# A minibinder for a Bacillota response regulator receiver protein

The target was a response regulator receiver protein from Bacillota.

Target sequence: MTKNIALCGIEEELVSTLEHCGEFRLLRFGDEPERRGDVKLAYFLRDGPPVAFAIVGYPGAKGLTACDYLRTQNRALPILWLCSRREFEPEAKRIGVTFYGTGPPNTEQTIQGILKTIHTRVSEGGTT

Starting binder sequence: QKKKKYSKKEIKKLLSKIRKKVKKKQGKKLSEKLLKALFAQLYAIAKDIFPDFSEKLVRAMTKEYVKDKSGIFDFVDLMDRRLQ

Structure prediction before any mutation:
């Protein structure tokens, strides 16, 4: 029973790193000219297989929009928002997403923090 | 908590007026003059909506949203939800 992890706005290098962990099925939702990745994920959440966890990689206002929209479409979905700007943390808390303040992209510390968060939330999500 | 410039009722009216104004514009693109005016107006409202954010952050958010009709509607919707 492999759990689905949705990736919204996540760069290819980070996706490759997460794929090498092998524990999860990664579903990618990137932007297209006519459709935003967060909108595609919202539709998938309605009609597709269950998603245990979502990671939003858009910084700043775009990430805020994506997280806010996803929360309005799915109240229970665990969301991790990768954002380097601490000013957004109070708003992330208000909309019920886990804020992860990133350092430089693709550092080992950032990757391990992401993996730990996924593992914790996917394991705890099994209790509800 | 910082002082608000606008009441909740005033913000709802301003956002409604902005929505109507943008909806009425024909064509695919908004003029640069209109975008500048909308930026100033929406930035002022957003400072009241997001009192926990620095002015620099609110300005960056507004700039990122106020690029076209779709972005403006998204920003208005976001602020309406926050106002609830």
């Amino acid at each position: 029973m492999t759990k689905n992890i949705a990736l919204c706005g996540i760069e290819e290098e980070l996706v490759s790193t997460l794929e090498h962990c092998g524990e999860f099925r990664l579903l990618r939702f990137g932007d297209e000219p006519e459709r935003r990745g967060d909108v595609k994920l919202a539709y998938f959440l309605r009609d597709g297989p269950p998603v245990a966890f979502a990671i939003v990689g858009y910084p700043g206002a775009k990430g805020l929009t994506a997280c806010d929209y996803l929360r309005t479409q799915n109240r229970a979905l665990p969301i991790l928002w990768l954002c380097s700007r601490r000013e957004f943390e109070p708003e992330a808390k208000r909309i019920g997403v886990t804020f992860y303040g990133t350092g430089p992209p693709n550092t080992e510390q950032t990757i391990q923090g992401i993996l730990k968060t996924i593992h914790t939330r996917v394991s705890e999500g099994g209790t509800t | 908590q910082k002082k608000k410039k606008y009441s909740k009722k005033e913000i709802k009216k301003l956002l409604s007026k902005i929505r109507k104004k943008v909806k009425k514009k024909q064509g695919k693109k908004l003029s640069e003059k209109l975008l500048k005016a909308l930026f100033a107006q929406l930035y002022a409202i957003a400072k009241d909506i997001f009192p926990d954010f620095s002015e620099k952050l609110v300005r960056a958010m507004t700039k990122e949203y106020v690029k076209d009709k779709s972005g403006i509607f998204d920003f208005v919707d976001l602020m309406d939800r926050r106002l609830q």

Every structure and outcome here reflects how a structure prediction model saw the interface, and none was measured in the laboratory.

## Helix 3 and the target surface

Round 1 tested M61→V in the binder's helix 3, and the variant was predicted to bind far more tightly. The starting design had no dependable placement on the target, whereas this one settled with its valine against the target's F88. A short, branched hydrophobic side chain may fit beside that ring more readily than a long, flexible methionine. The variant became the template, the design on which further substitutions were made.

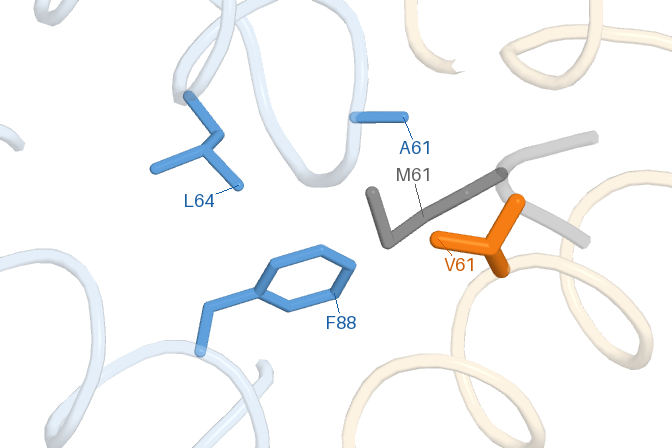
M61→V near the target's A61, L64 and F88, with the old side chain gray, the new one orange and target residues blue. In every panel, a dashed line is a polar contact in that particular model; the text follows the consensus of the predictions, so the two can differ.

In round 2, Y65→H, a turn further along the helix, was inferior by the score. The tyrosine had made no consistent contact, while the histidine lay against the target's A61 and hydrogen-bonded to its T65. The binder also moved, gaining contacts through F50 and F53 but losing some between D52 and the target's R94. The new hydrogen bond did not translate into an advantage, and the template kept its tyrosine.

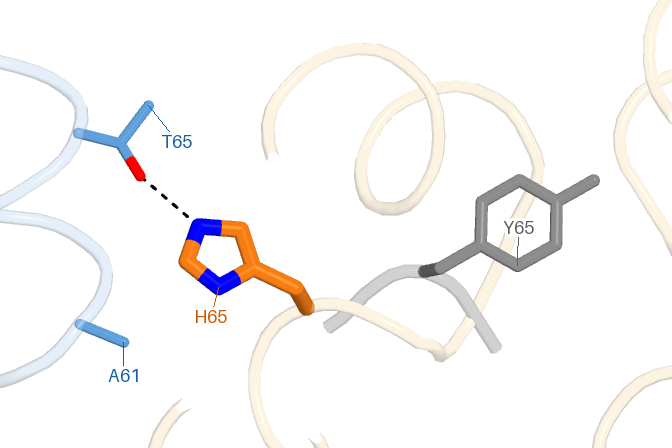
Y65→H beside the target's A61 and T65, with the old binder laid onto the new pose.

## Helix 4 and the loop before helix 3

Round 3 brought L78→Y to helix 4, leaving the score essentially unchanged. Like the leucine, the tyrosine covered the target's L64, T65 and D68, but it also reached I95 and hydrogen-bonded to E91. Meanwhile, the binder's D52 lost contacts with the target's R94, so gains and losses may have cancelled. The substitution was not adopted in this round.

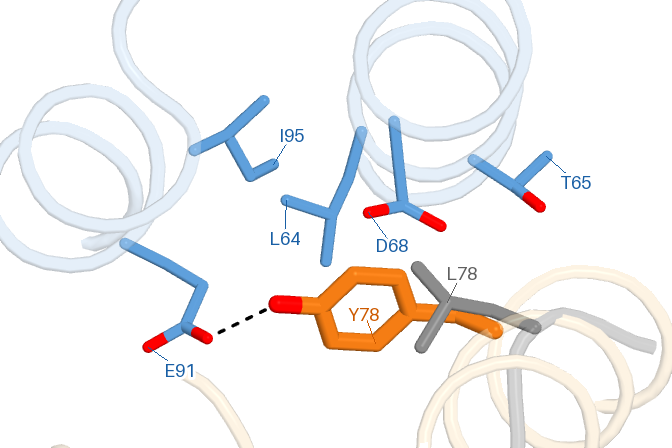
L78→Y among the target's L64, T65, D68, E91 and I95.

With D74→E, in round 4, the binder was predicted to bind more weakly. The aspartate had formed a salt bridge with the target's R36, rested against K62 and made a backbone hydrogen bond to T65. Glutamate kept only the salt bridge, and the pose shifted. Since the charge was the same, the extra methylene probably spoiled a close fit, and D74 stayed.

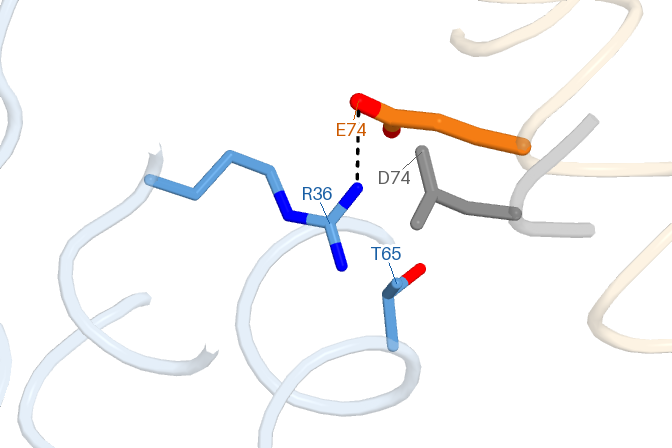
D74→E near the target's R36 and T65, with the old binder laid onto the new pose.

The round 5 substitution, D52→W, was predicted to be very harmful. This loop aspartate had lain against the target's R94, holding it by a salt bridge and a backbone hydrogen bond. With tryptophan, the model could no longer place the binder reliably. Loss of the charge, added bulk or a distorted loop could each have been responsible, and the variant was dropped.

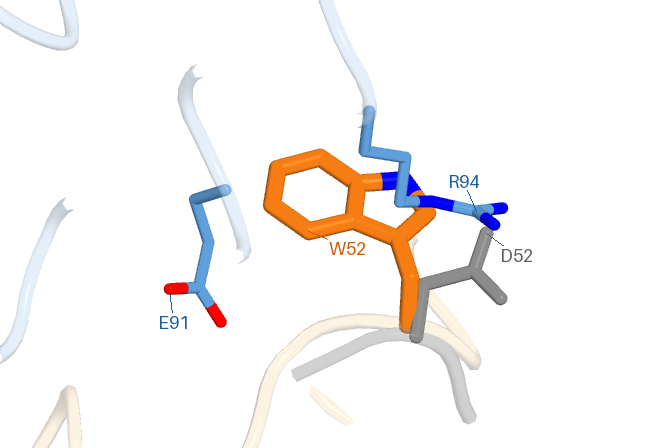
D52→W beside the target's E91 and R94.

## Helix 3 and positions away from the target

Round 6 combined K21→E + F53→L + A60→T and came out inferior by the score. Binder position 21, in helix 1, had no lasting target contact either way, and leucine at loop position 53 met the target's E91 as phenylalanine had. In helix 3, A60 had sat against the target's E87 and F88, but in the shifted pose threonine only grazed R85. The loss could not be assigned to any one substitution, and none was kept from this round.

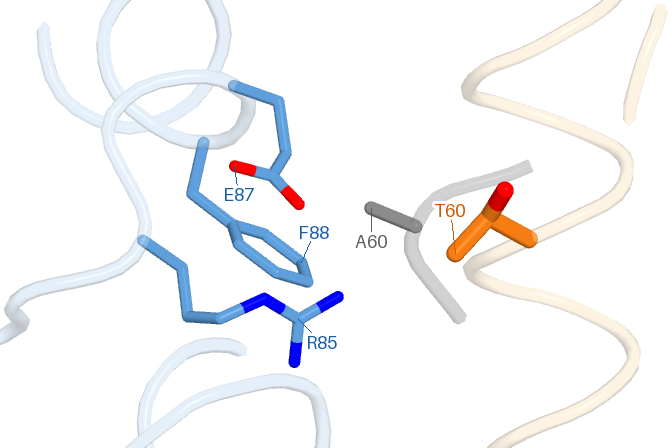
A60→T near the target's R85, E87 and F88.

Round 7 introduced A37→K + A44→D + Y65→L, a set predicted to bind more tightly. Positions 37 and 44, in the binder's helix 2, made no regular target contact before or after. Leucine at 65 nestled against the target's A61 and T65, where tyrosine had found no steady partner. The pose moved, bringing the binder's F53 onto the target's L64 and F88 while loosening D52 from R94.

Much the same rearrangement had accompanied histidine at 65, so movement alone did not explain the gain. A nonpolar leucine may suit the methyl groups of alanine and threonine better, although the helix 2 changes could also have contributed. All three entered the template.

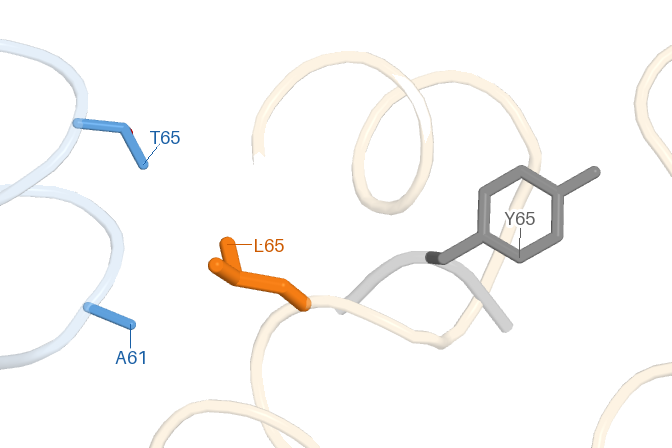
Y65→L beside the target's A61 and T65, with the old binder laid onto the new pose.

In round 8, E64→I + S70→D + L78→Y proved far inferior by the score. The binder's E64, in helix 3, had lain against the target's A61 and hydrogen-bonded to its backbone, something an isoleucine side chain cannot do. In helix 4, S70 had brushed the target's R36, and L78 had covered L64, T65 and D68. No convincing pose survived, and the set was discarded. Tyrosine at 78 had been tolerated earlier, which cast more suspicion on the other two substitutions.

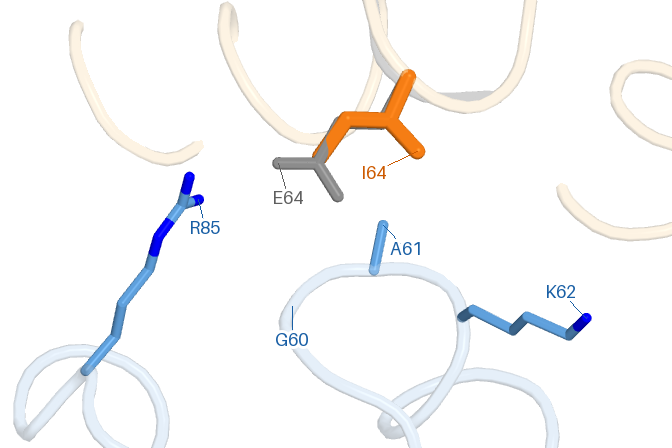
E64→I near the target's G60, A61, K62 and R85, with the variant laid onto the earlier design's pose.

Y6→F, in round 9, was predicted to be harmless but brought no real gain. Neither ring made sustained target contact from this loop near the binder's N-terminus, so removing the hydroxyl presumably mattered little. The template retained Y6.

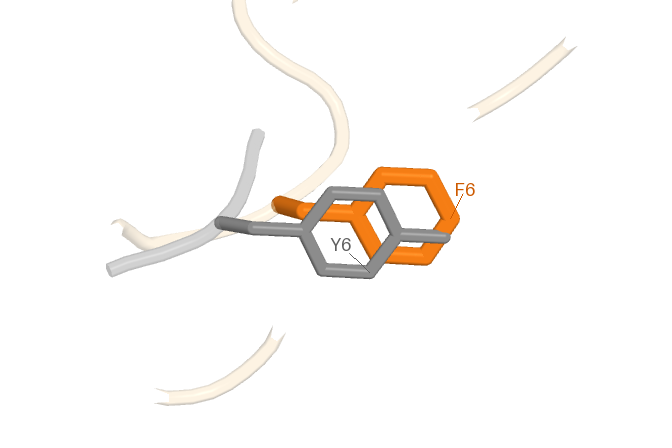
Y6→F, with no target residue close enough to be drawn.

## Binder position 64 and the surrounding interface

The round 10 variant, E64→L + L65→M + R82→Q, was predicted to bind far more weakly. Leucine at 64 could not supply the side-chain hydrogen bond to the target's A61, and methionine replaced the leucine that had met A61 and T65. In helix 4, glutamine removed the charge with which R82 had paired with the target's E91, albeit close to the similarly charged R94. The binder had no trustworthy placement afterward. With the blame impossible to divide, all three were set aside.

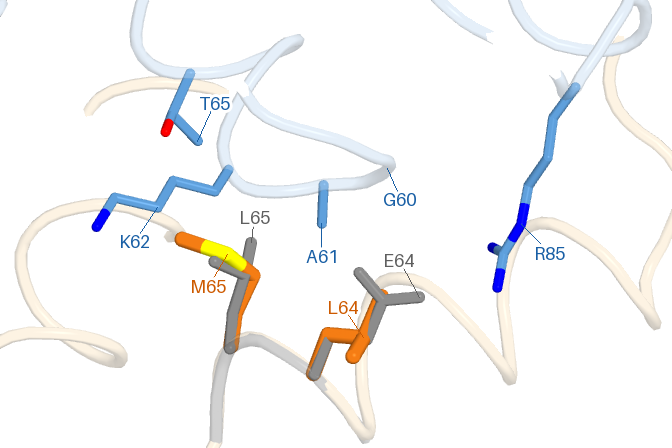
E64→L + L65→M near the target's G60, A61, K62, T65 and R85, with the variant laid onto the earlier design's pose.

Round 11 tried F50→Y + F53→Y + E64→D, which was predicted to be very harmful. In the binder's loop, position 50 slipped to a glancing contact with the target's E91. Position 53 left the hydrophobic L64 and F88 and instead hydrogen-bonded to E91 and R94. Aspartate at 64 kept the bond to the target's A61 backbone and added a salt bridge with R85, but the pose shifted and the binder's L78 came off L64. Trading hydrophobic burial for polar contacts may have been costly, though no substitution was isolated. The template stood.

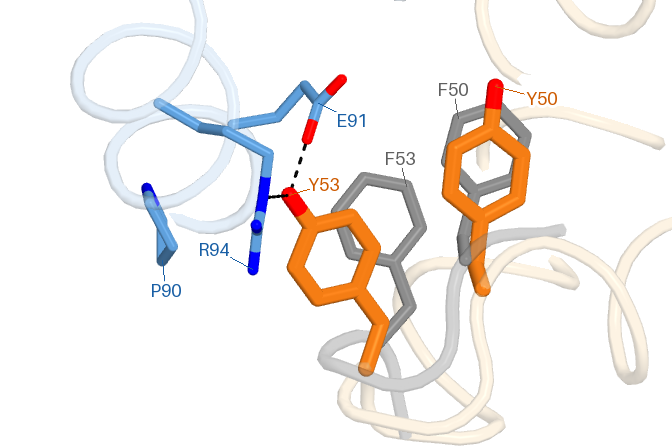
F53→Y + F50→Y near the target's P90, E91 and R94, with the old binder laid onto the new pose.

In round 12, L65→E + D74→E + L78→R was far inferior by the score. Charges replaced two binder leucines, one that had touched the target's A61 and T65 and another that had covered L64, T65 and D68. The lengthening at 74, opposite the target's R36, had already been unfavorable alone. The model found no reliable arrangement, plausibly in part because burying charges is expensive, and the set was rejected.

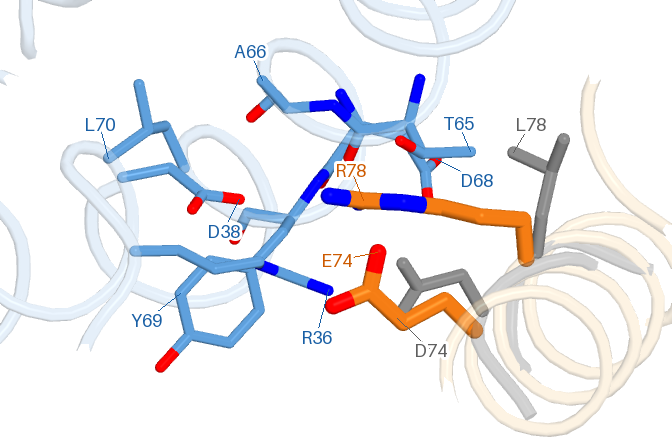
L78→R + D74→E near the target's R36, T65, D68 and Y69, with the variant laid onto the earlier design's pose.

Round 13 made the single substitution E64→N, and the binder was predicted to bind far more weakly. Asparagine still touched the target's A61, but the hydrogen bond to its backbone disappeared and the pose moved. Every replacement at binder position 64 had now fared badly, alone or in company, including the aspartate that preserved the bond. Glutamate's reach and charge therefore probably both mattered, and it remained.

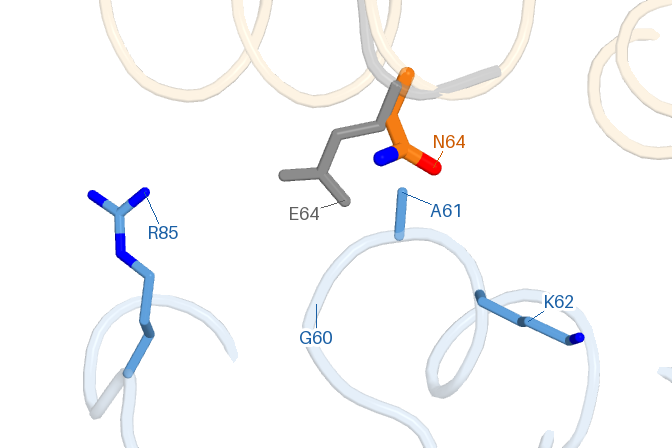
E64→N near the target's G60, A61, K62 and R85.

## The target-facing sides of helices 3 and 4

Round 14 returned to L78→Y, which on this template was superior by the score. The ring preserved leucine's contacts with the target's L64, T65 and D68 and added a hydrogen bond to E91. The binder's R81 also came against the target's Y69, while F50 and L65 each gave up some contact. Tyrosine seemed suited to a patch offering both nonpolar surface and a nearby carboxylate. Its different showing from round 3 may reflect the pose adopted in round 7, in which D52 had already loosened from the target's R94. Y78 joined the template.

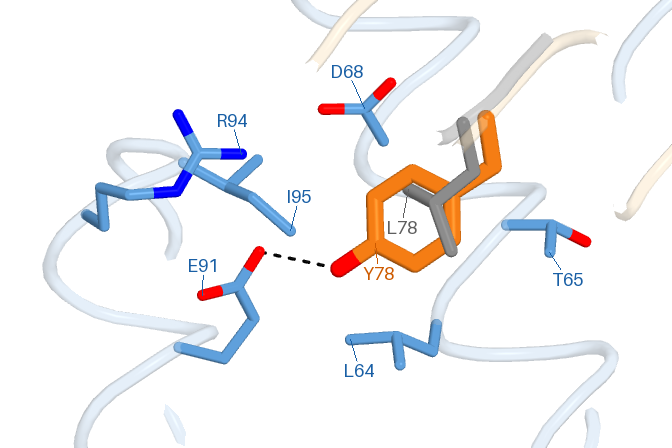
L78→Y among the target's L64, T65, D68, E91, R94 and I95.

A60→T, tested alone in round 15, was predicted to be helpful. Threonine, like alanine, only skimmed the target's R85, and the binder's F53 lost its contact with L64, so the contacts offered no explanation. The substitution was carried forward, despite having belonged to an unfavorable set on the earlier template of round 6.

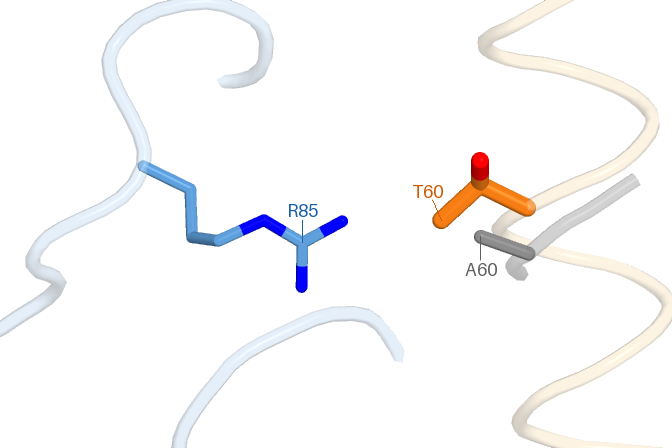
A60→T beside the target's R85.

In round 16, D74→V gave a design predicted to bind more weakly. The aspartate by now formed salt bridges with the target's R36 and K62 while resting against T65. Valine touched R36 and T65 but could not pair with either charge, and the return of the binder's F53 to L64 did not compensate. Together with the glutamate result, this suggested that the site favors a side chain both short and acidic. D74 was retained.

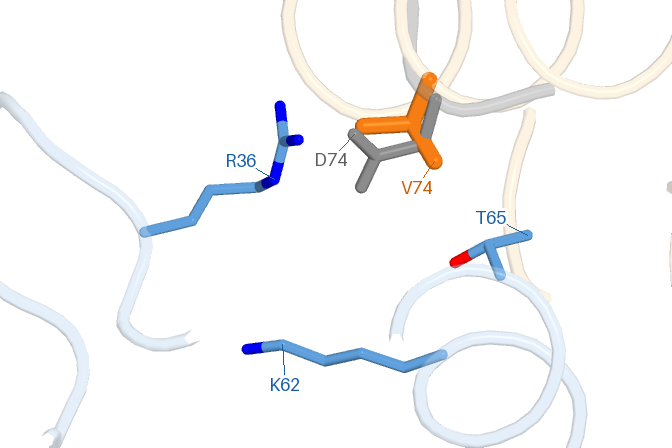
D74→V among the target's R36, K62 and T65.

Round 17 tested L57→V in helix 3, and the result was inferior by the score. Leucine had spanned the target's E87 and F88, whereas valine met F88 and E91 in a shifted pose. The binder's F53 and S54 found new contacts, but D74 lost its hold on the target's K62 and T65. The shorter side chain may have let the binder settle at the expense of helix 4, and L57 stayed.

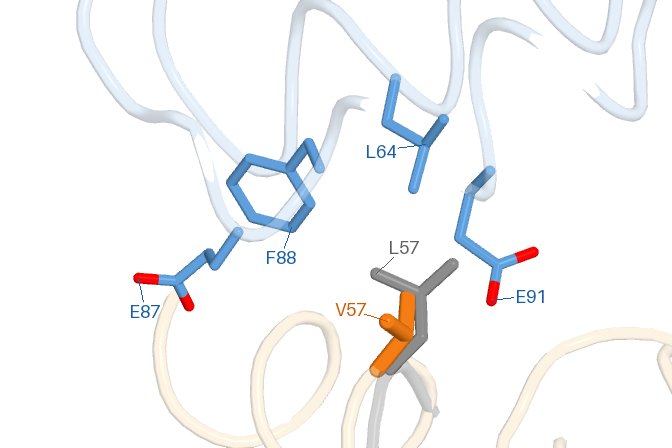
L57→V near the target's L64, E87, F88 and E91, with the old binder laid onto the new pose.

## The complete interface

The best design was the round 15 template, carrying A37→K + A44→D + A60→T + M61→V + Y65→L + L78→Y. It was far superior to the start by the score, and its interface was predicted with confidence.

Final binder sequence: QKKKKYSKKEIKKLLSKIRKKVKKKQGKKLSEKLLKKLFAQLYDIAKDIFPDFSEKLVRTVTKELVKDKSGIFDFVDYMDRRLQ

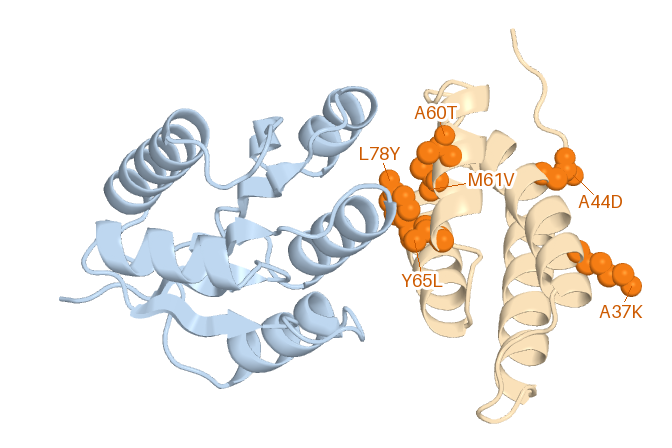
The final complex, with the target pale blue, the binder pale orange and side chains that differ from the start shown as orange spheres.

The predictions favored a hydrophobic face on the binder's helix 3, with leucine at 57 and a compact valine at 61 against the target's F88, and leucine at 65 over the target's A61 and T65. Beside these, they favored glutamate at binder position 64, which bonded to the target's A61 backbone and paired with R85. Threonine at 60 helped for reasons the contacts did not reveal.

On helix 4, they favored a short aspartate at 74 for the target's R36 and K62 and, in the later pose, tyrosine at 78 to cover L64, T65 and D68 while bonding to E91. The binder's S70 bonded to the target's R36, R81 and R82 paired with D68 and E91 respectively, and the loop's F53 lay against E91, though none of these binder residues was varied alone.

The predictions argued against replacing the binder's E64, lengthening or neutralizing D74, shortening L57, and placing tryptophan at 52 or histidine at 65. Less certainly, because they came in sets, they disfavored charges at 65 and 78 and tyrosines at 50 and 53. Added hydrogen bonds did not guarantee tighter predicted binding, and a substitution's worth could depend on the template that received it.